The target here is a DUF2007 domain-containing protein from Bacteroidota, and the binder is an antibody Fv with a heavy chain (HC) and a light chain (LC), each numbered sequentially from its own first residue.

Target: MKDKLVNLVTYRYNHRAEILKDKLEEESIECFVTNASAFGQVIGFRVMVFEKDLEEAMKVYKHIQSLYEDHSTDVLEGPEEEEE

Starting binder: VH: EVQLQQSGPELVQPGASVKISCKTSGYNIKKRTNHWVKQSHGKSLEWIGGIYARRDRTSYKQSFKDKATLTVDKSSSTAYMELNSLTSEDSAVYYCATQIFTYWGQGTLVTVSA VL: DILLTQSPAILSVSPGERVSFSCRASQSIDDLLHWFQQRINGSPRLLIEYATNLQSGIPSRFSGSGSGTDFTLTINSVESEDIADYYCQQISELPFTFGSGTKLEIK

In silico complex, binder last:
Amino acid sequence: MKDKLVNLVTYRYNHRAEILKDKLEEESIECFVTNASAFGQVIGFRVMVFEKDLEEAMKVYKHIQSLYEDHSTDVLEGPEEEEE
Amino acid sequence: EVQLQQSGPELVQPGASVKISCKTSGYNIKKRTNHWVKQSHGKSLEWIGGIYARRDRTSYKQSFKDKATLTVDKSSSTAYMELNSLTSEDSAVYYCATQIFTYWGQGTLVTVSA
Amino acid sequence: DILLTQSPAILSVSPGERVSFSCRASQSIDDLLHWFQQRINGSPRLLIEYATNLQSGIPSRFSGSGSGTDFTLTINSVESEDIADYYCQQISELPFTFGSGTKLEIK
Repeated sequence: MKDKLVNLVTYRYNHRAEILKDKLEEESIECFVTNASAFGQVIGFRVMVFEKDLEEAMKVYKHIQSLYEDHSTDVLEGPEEEEE
Repeated sequence: EVQLQQSGPELVQPGASVKISCKTSGYNIKKRTNHWVKQSHGKSLEWIGGIYARRDRTSYKQSFKDKATLTVDKSSSTAYMELNSLTSEDSAVYYCATQIFTYWGQGTLVTVSA
Repeated sequence: DILLTQSPAILSVSPGERVSFSCRASQSIDDLLHWFQQRINGSPRLLIEYATNLQSGIPSRFSGSGSGTDFTLTINSVESEDIADYYCQQISELPFTFGSGTKLEIK
């Protein structure tokens, strides 16, 4: 299993990324928030985790999204689909 | 303001150990990863490892796995790196850095004399 | 491990010239590449994060471009204070790795 950083979610707003980051840190999941850019402009905020933590991180993400009634307007790029 | 203050230069004998400190301020070392980087004279930067103290997780480059030991003292917000069994190849400047390498310490020169 | 190849090893230019630094990765790292400046006796200084994002406080004459395997740092009008070594770093996967650097000299 590679220690590869992967994108968990890209939010439109920094405060949404920071909320998820804070919750991931509370659950002791190493994470990174960074800008997403296009054409030299910041267009969103990525929350990244190591691939080995992705399953745990996905559970945290789904919980947060359920609390915020998230629609596509806050999420620019969601996590890769995971089959149950 | 984030600041990383490293301990001063070390002159040590071959076979000895050294422990370098990196005191952080303005940075939550309890929740974020702290990294260590080696720079030998005239050579590139080499990542040694990182420590995520919240999960007691350490990651090392394979070549440093038996050379370096990373720890964190959460109460003093200080990261440490211990280098063991020193040889002349360990003579270098050692840096600590924040999780995404935005902030670096001033460097600690370690000289292993023959 | 991901190898980063920087070229050339030395760039020698006149003040006011445009200069570009090349960094090539041995496999795709998307945009997960940082650029650093290191002046003599100094610590590395983050210039560009994630290939293109100019760090706060860095002069606008610096820019980064590229994605995948080929990345470029550009100074559009070199100043004497830009004399330094420049390094790229990948943060796509552990172990994180650095290029061997390019030395900028100003005539």

Nothing below was measured in a lab: the structures and the binding outcomes alike are computational predictions.

The first candidate carried HC T33I. Applied to this binder, T33I was predicted to be strongly detrimental to binding the target. Thr33 sits in CDR-H1, where it hydrogen-bonded to the target's Glu30, a loop residue. With Ile33 the model no longer settled on a credible bound arrangement, so there were no new contacts to read. My inference is that a bulky, greasy side chain with no hydrogen-bonding ability suits the spot beside a charged glutamate poorly. The starting binder remained the parent.

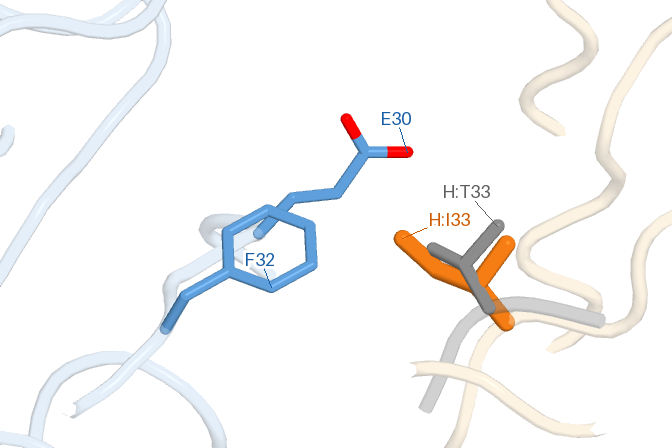
HC T33I in close-up, with the old side chain in gray, the new one in orange and target residues Glu30 and Phe32 in blue. Throughout, dashed lines are the polar contacts of just the one model drawn; the text follows the consensus of the predictions, so the two can differ.

Next came HC R57K, again on the starting binder. Seemingly, the R57K variant's predicted affinity for the target was far lower than the parent's. Arg57, in CDR-H2, formed salt bridges with the target's Glu30 and Asp53, while also sitting near the like-charged Lys52. Lysine keeps the positive charge, yet the model again found no dependable pose. Charge alone therefore doesn't account for the result; arginine's larger, flatter charged group, which can hydrogen-bond to more partners at once, may have mattered. The parent was unchanged.

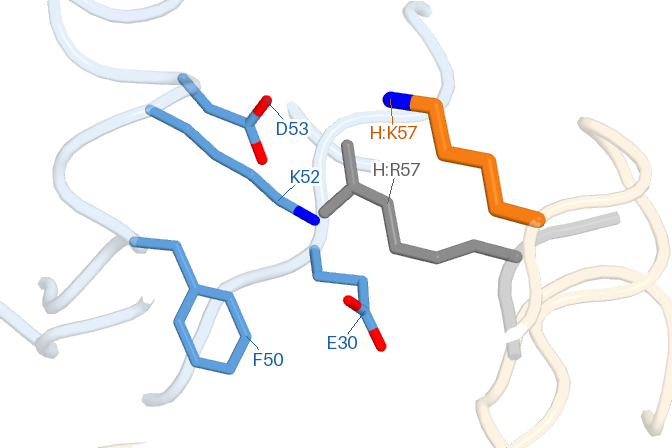
HC R57K in close-up, with target residues Glu30, Phe50, Lys52 and Asp53.

The next candidate changed the light chain, with N53H in CDR-L2. Predicted outcome of N53H: it left the complex with the target essentially unchanged. Asn53 hydrogen-bonded to the target's Ser37. His53 kept that bond and also rested against Asn35 and Ser37. Both side chains are polar, which probably explains why they were interchangeable here, and the extra contact bought nothing visible. The parent stayed as it was.

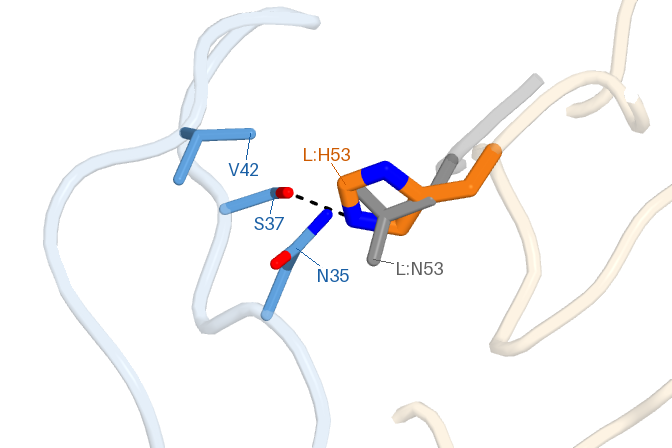
LC N53H in close-up, with target residues Asn35, Ser37 and Val42.

HC R54G, in CDR-H2, followed. The predicted grip of the R54G variant on the target tightened by a large margin. Arg54's side chain had hydrogen-bonded to the backbone of Glu25 and lain against Ser28; Gly54 made only slight contact with Ser28. Elsewhere, HC Lys31 gained a salt bridge with Glu25, HC Thr33 a backbone hydrogen bond to Glu30, and HC Tyr52 a side-chain hydrogen bond to the backbone of Ser28. The price was the Arg55–Asp53 and Arg57–Glu30 salt bridges, plus Gln99's contact with Phe32. Perhaps removing a large side chain let its neighbors settle closer. R54G was carried forward as the new parent.

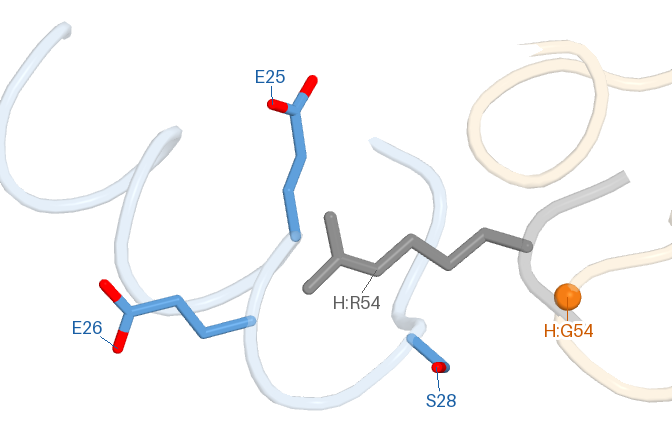
HC R54G in close-up, with target residues Glu25, Glu26 and Ser28.

On that parent, the next candidate was HC I100N, in CDR-H3. The binder with I100N was predicted to bind the target about as avidly as the parent. Ile100 had rested on Phe32, a strand residue of the target; Asn100 found no steady partner. The Lys31, Thr33 and Tyr52 bonds gained with R54G also disappeared. In exchange, Tyr52 touched Ile29, Gly54's backbone bonded to Ser28, and Gln99's side chain bonded to the backbone of Cys31. These gains and losses may roughly have cancelled. The parent was kept.

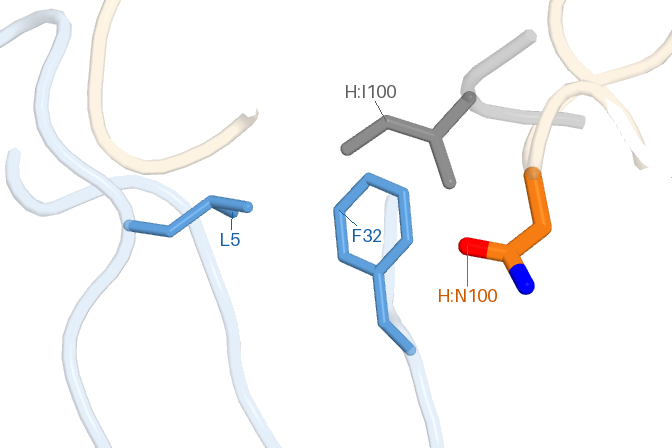
HC I100N in close-up, with target residues Leu5 and Phe32.

The next candidate combined three mutations: HC N34V + HC Y52M + LC S92A. Relative to the parent, the set was predicted to be detrimental to binding the target. HC residue 34 had no steady target contact before or after. Met52 still lay against Ser28 and Glu30 but, lacking a hydroxyl, lost Tyr52's hydrogen bond to the backbone of Ser28. LC Ala92 kept the backbone pairing with Leu5 that Ser92 had made. Lys31's salt bridge with Glu25 and Thr33's backbone bond to Glu30 were also gone. With three changes at once, the blame can't be assigned, and the parent stood.

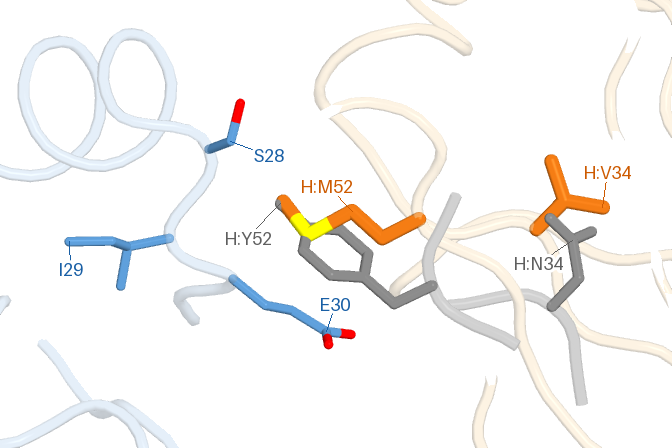
HC Y52M and HC N34V in close-up, with target residues Ser28, Ile29 and Glu30.

Another triple followed, all in the heavy chain: T33I + G54K + I100L. Applied to this binder, the combination was predicted to be strongly detrimental to binding the target. In the parent, Thr33 hydrogen-bonded to Glu30 through both backbone and side chain, Gly54 sat close to Ser28, and Ile100 rested on Phe32. None of the replacements could be placed in a reliable complex. T33I had the same effect alone on the starting binder, so it is a reasonable suspect, but this candidate doesn't isolate it. The parent was retained.

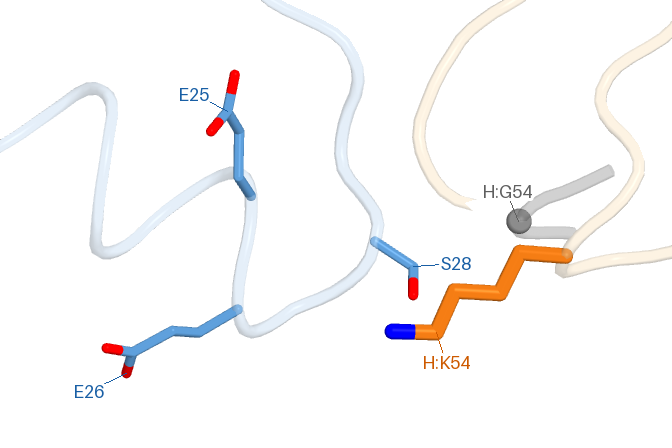
HC G54K in close-up, the variant laid onto the earlier design's pose, with target residues Glu25, Glu26 and Ser28.

LC F96L, in CDR-L3, was next. Seemingly, the F96L variant's predicted affinity for the target was lower than the parent's. Phe96 had stacked its bulk against Phe50, on a target strand, whereas Leu96 had no steady contact. Gln99 and LC Tyr50 picked up some contacts elsewhere, but the Lys31 and Thr33 bonds were lost. The likely reason is that leucine, smaller and without a ring, fills the space by Phe50 less well. The parent didn't change.

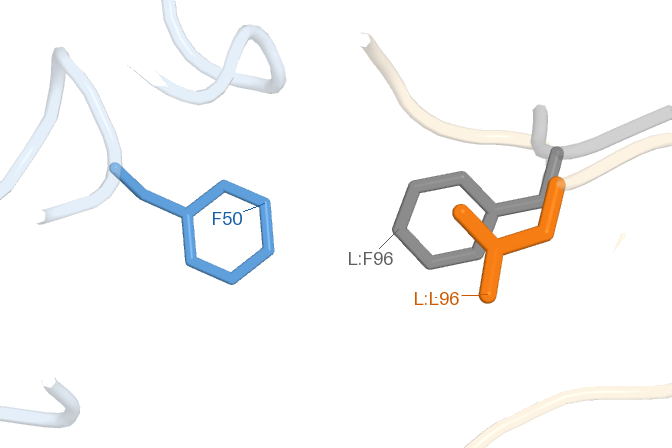
LC F96L in close-up, with target residue Phe50.

HC D56G, in CDR-H2, came after that. Predicted outcome of D56G: it strongly destabilized the complex with the target. Neither Asp56 nor Gly56 touched the target steadily. The Lys31 and Thr33 bonds vanished, as did LC Leu32's contact with Leu5, while Gln99 gained contacts with Cys31 and Phe32. Those shifts don't explain so large a drop. Glycine might have made the loop too flexible, but that is a guess. The parent remained in place.

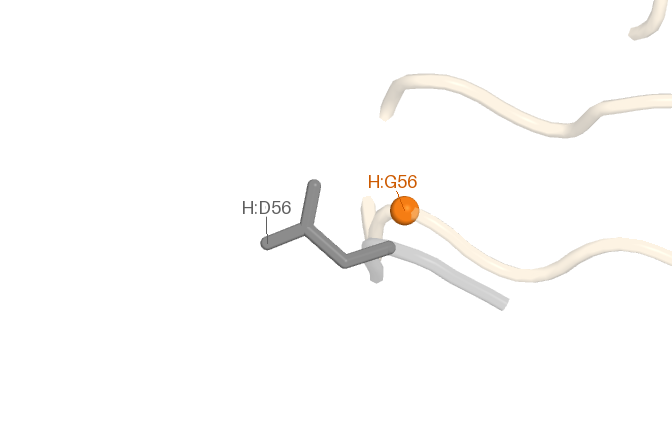
HC D56G in close-up, with no target residue near enough to be drawn.

The next candidate carried LC L94H, in CDR-L3. The predicted grip of the L94H variant on the target neither tightened nor loosened appreciably. Leu94 paired backbone to backbone with Asp3, in a target loop, and His94 preserved that pairing. Histidine also added a hydrogen bond to Asp3 and contact with Phe50, but LC Phe96 lost its own contact with Phe50, and the Lys31 and Thr33 bonds went too. Retaining the backbone pairing may be why the swap was tolerated. The parent was kept.

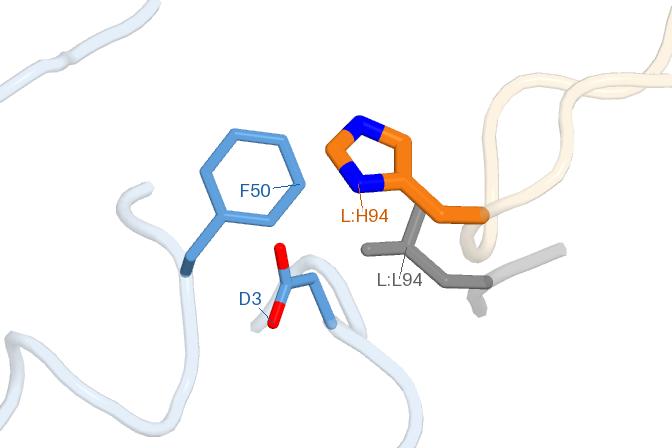
LC L94H in close-up, with target residues Asp3 and Phe50.

Then came HC T33A + HC Y52M + LC S92A. The binder with these three was predicted to bind the target more avidly than the parent. Ala33 gave up Thr33's hydrogen bonds but still nestled against Glu30. Met52 and Ala92 behaved as they had in the earlier triple. Newly present were a backbone bond from HC Lys30 to Ser28 and hydrogen bonds from HC His35 to Glu30 and HC Ser59 to Lys52; Lys31's bridge to Glu25 was lost. The small alanine may have left room for His35 to reach Glu30, though no single mutation can be credited. All three were carried forward.

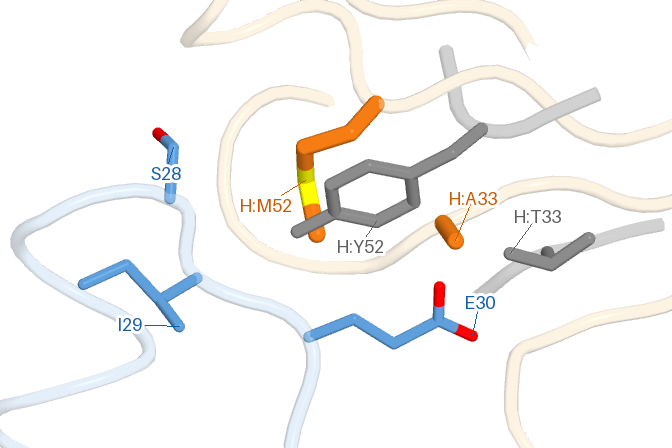
HC Y52M and HC T33A in close-up, with target residues Ser28, Ile29 and Glu30.

HC I100N was then tried again, on this new parent. Relative to that parent, I100N was predicted to be beneficial for binding the target. This time Asn100 stayed against Phe32, just as Ile100 had. The only other listed change was that HC Arg32 no longer crowded the like-charged Lys21, which may have helped a little. The contacts leave most of the gain unexplained, but the contrast with the earlier attempt shows that a mutation's value depends on its background. I100N joined the parent.

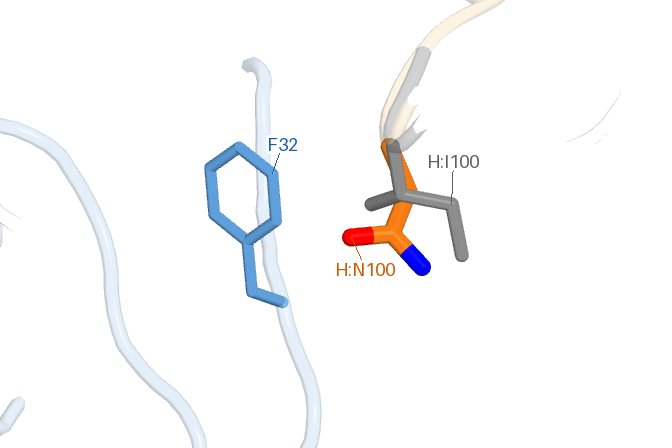
HC I100N in close-up on the newer background, with target residue Phe32.

LC Y50L, in CDR-L2, followed. Applied to this binder, Y50L was predicted to be detrimental to binding the target. Tyr50 had spread across Phe32, Val33 and Thr34 on a target strand; Leu50 touched only Thr34. Gln99's bond to the backbone of Cys31 also went. Leucine lacks the broad aromatic ring that probably covered this strand. The parent was not replaced.

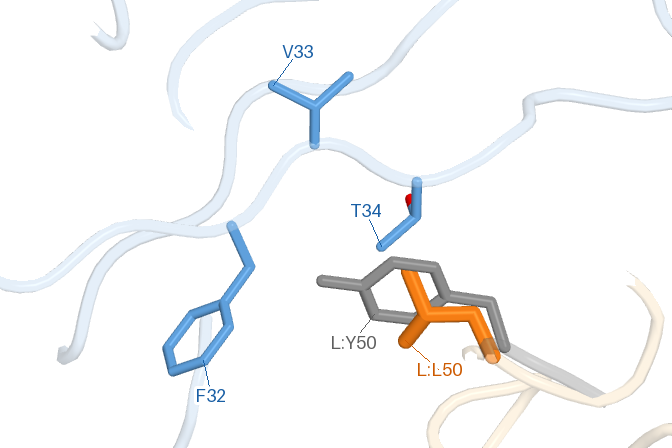
LC Y50L in close-up, with target residues Phe32, Val33 and Thr34.

Next was HC K31R, in CDR-H1. Seemingly, the K31R variant's predicted affinity for the target was about the same as the parent's. Lys31 lay against the helix residues Glu25 and Glu26 and formed a salt bridge with Glu26. Arg31 kept the contact but not the defined bridge. Positive charge near two glutamates is presumably what counts most, and both residues supply it. The parent held.

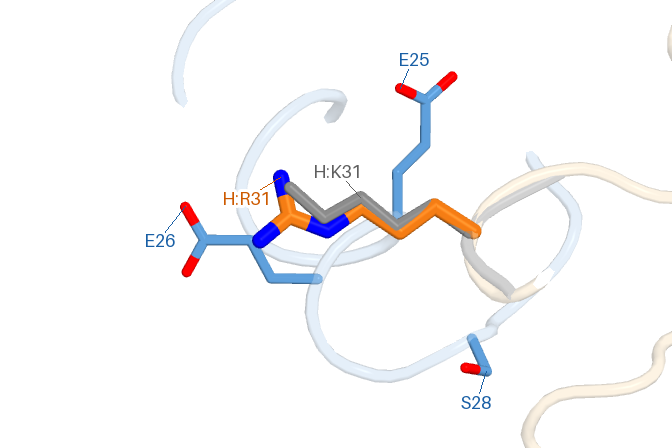
HC K31R in close-up, with target residues Glu25, Glu26 and Ser28.

LC N53K returned to CDR-L2. Predicted outcome of N53K: it left the complex with the target about unchanged. Asn53 now hydrogen-bonded to Asn35, and Lys53 had no steady contact at all. That polar bond was probably worth little. The parent carried on.

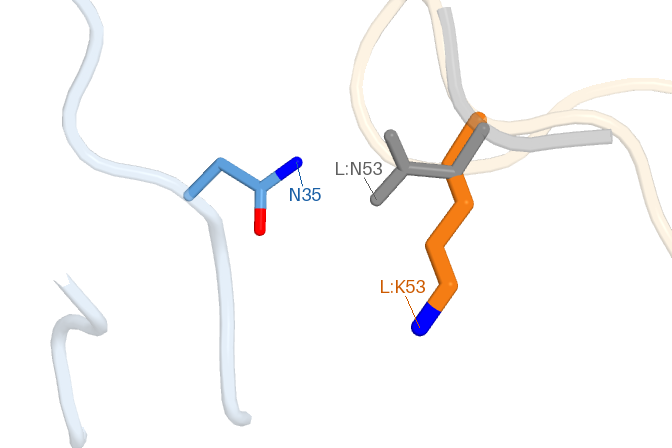
LC N53K in close-up, with target residue Asn35.

HC M52N came next. The predicted grip of the M52N variant on the target was about as firm as before. Met52 had lain against Ser28 and Glu30; Asn52 instead hydrogen-bonded to the backbone of Ser28 and to Glu30. Arg57 regained its bridge to Glu30, but His35 and Ser59 lost their bonds. Polar bonding seemingly stood in for surface contact here. The parent was left alone.

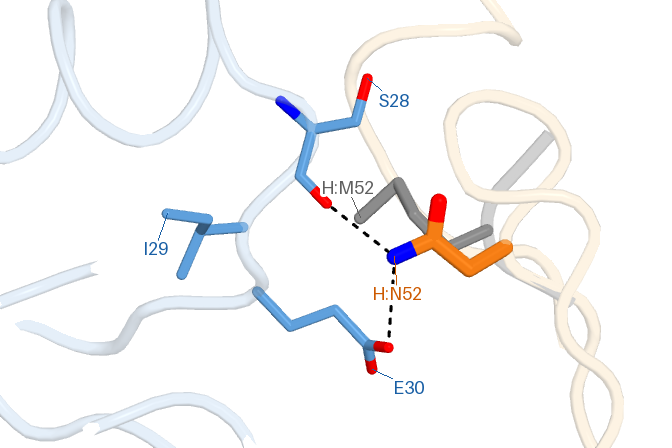
HC M52N in close-up, with target residues Ser28, Ile29 and Glu30.

The next candidate was HC K30N. The binder with K30N was predicted to bind the target about as avidly as the parent. Residue 30 bonded to Ser28 through its backbone, and Asn30 did the same, so the side chain probably contributes little. The parent stayed.

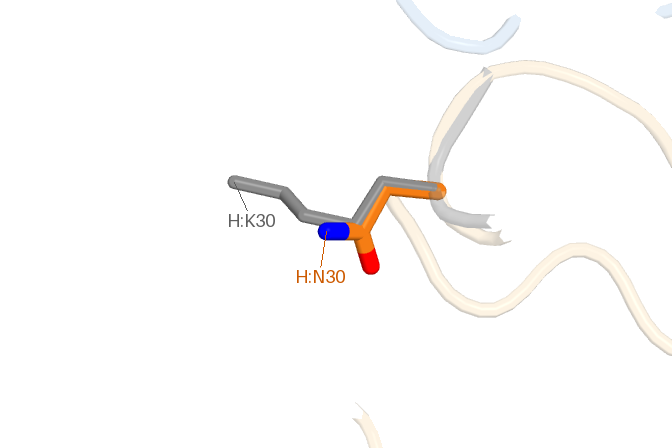
HC K30N in close-up, with no target residue near enough to be drawn.

That leaves the overall best as the starting binder plus HC R54G, HC T33A, HC Y52M, LC S92A and HC I100N, predicted to bind far better than the start.

Final binder: VH: EVQLQQSGPELVQPGASVKISCKTSGYNIKKRANHWVKQSHGKSLEWIGGIMAGRDRTSYKQSFKDKATLTVDKSSSTAYMELNSLTSEDSAVYYCATQNFTYWGQGTLVTVSA VL: DILLTQSPAILSVSPGERVSFSCRASQSIDDLLHWFQQRINGSPRLLIEYATNLQSGIPSRFSGSGSGTDFTLTINSVESEDIADYYCQQIAELPFTFGSGTKLEIK

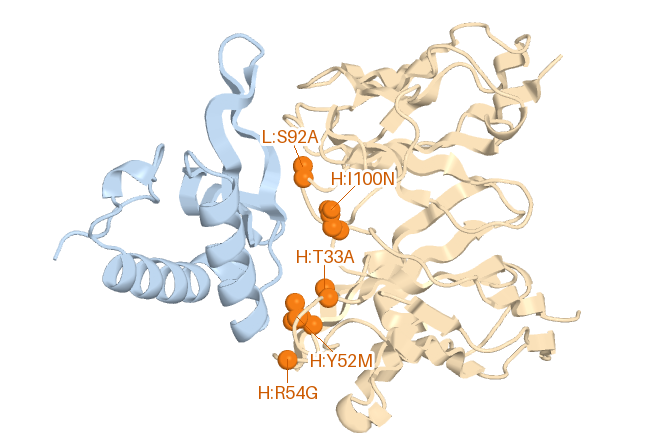
The whole final complex, with the target in pale blue, the binder in pale orange and the side chains that differ from the start as orange spheres.

So what does this target want from a binder? The predictions favor a heavy chain that brings positive charge to its acidic patch. HC Lys31 and Arg32 face Glu25 and Glu26, and HC Arg57 reaches Asp53; arginine also served at 31, but lysine failed at 57. HC 33, beside Glu30, seems to favor something small. Isoleucine is best avoided there, while alanine's support comes only from a combination. HC 54 favors glycine over arginine. HC 52 accepted methionine or asparagine equally in the final background, and HC 100 accepted asparagine, with a benefit only in the later background. HC Asp56 is worth keeping, even though its contacts don't say why.

On the light chain, the predictions favor aromatic rings: Tyr50 over Phe32, Val33 and Thr34, and Phe96 against Phe50. Leucine was worse at both. LC 92 and 94 pair with Leu5 and Asp3 through their backbones, so their side chains look more negotiable, although S92A was never tested alone. LC 53 tolerated everything tried, making it a poor place to look for gains. LC Asp30 and Asp31 both bridge to Arg46 in the final model; neither was varied, but keeping negative charge there is the sensible default.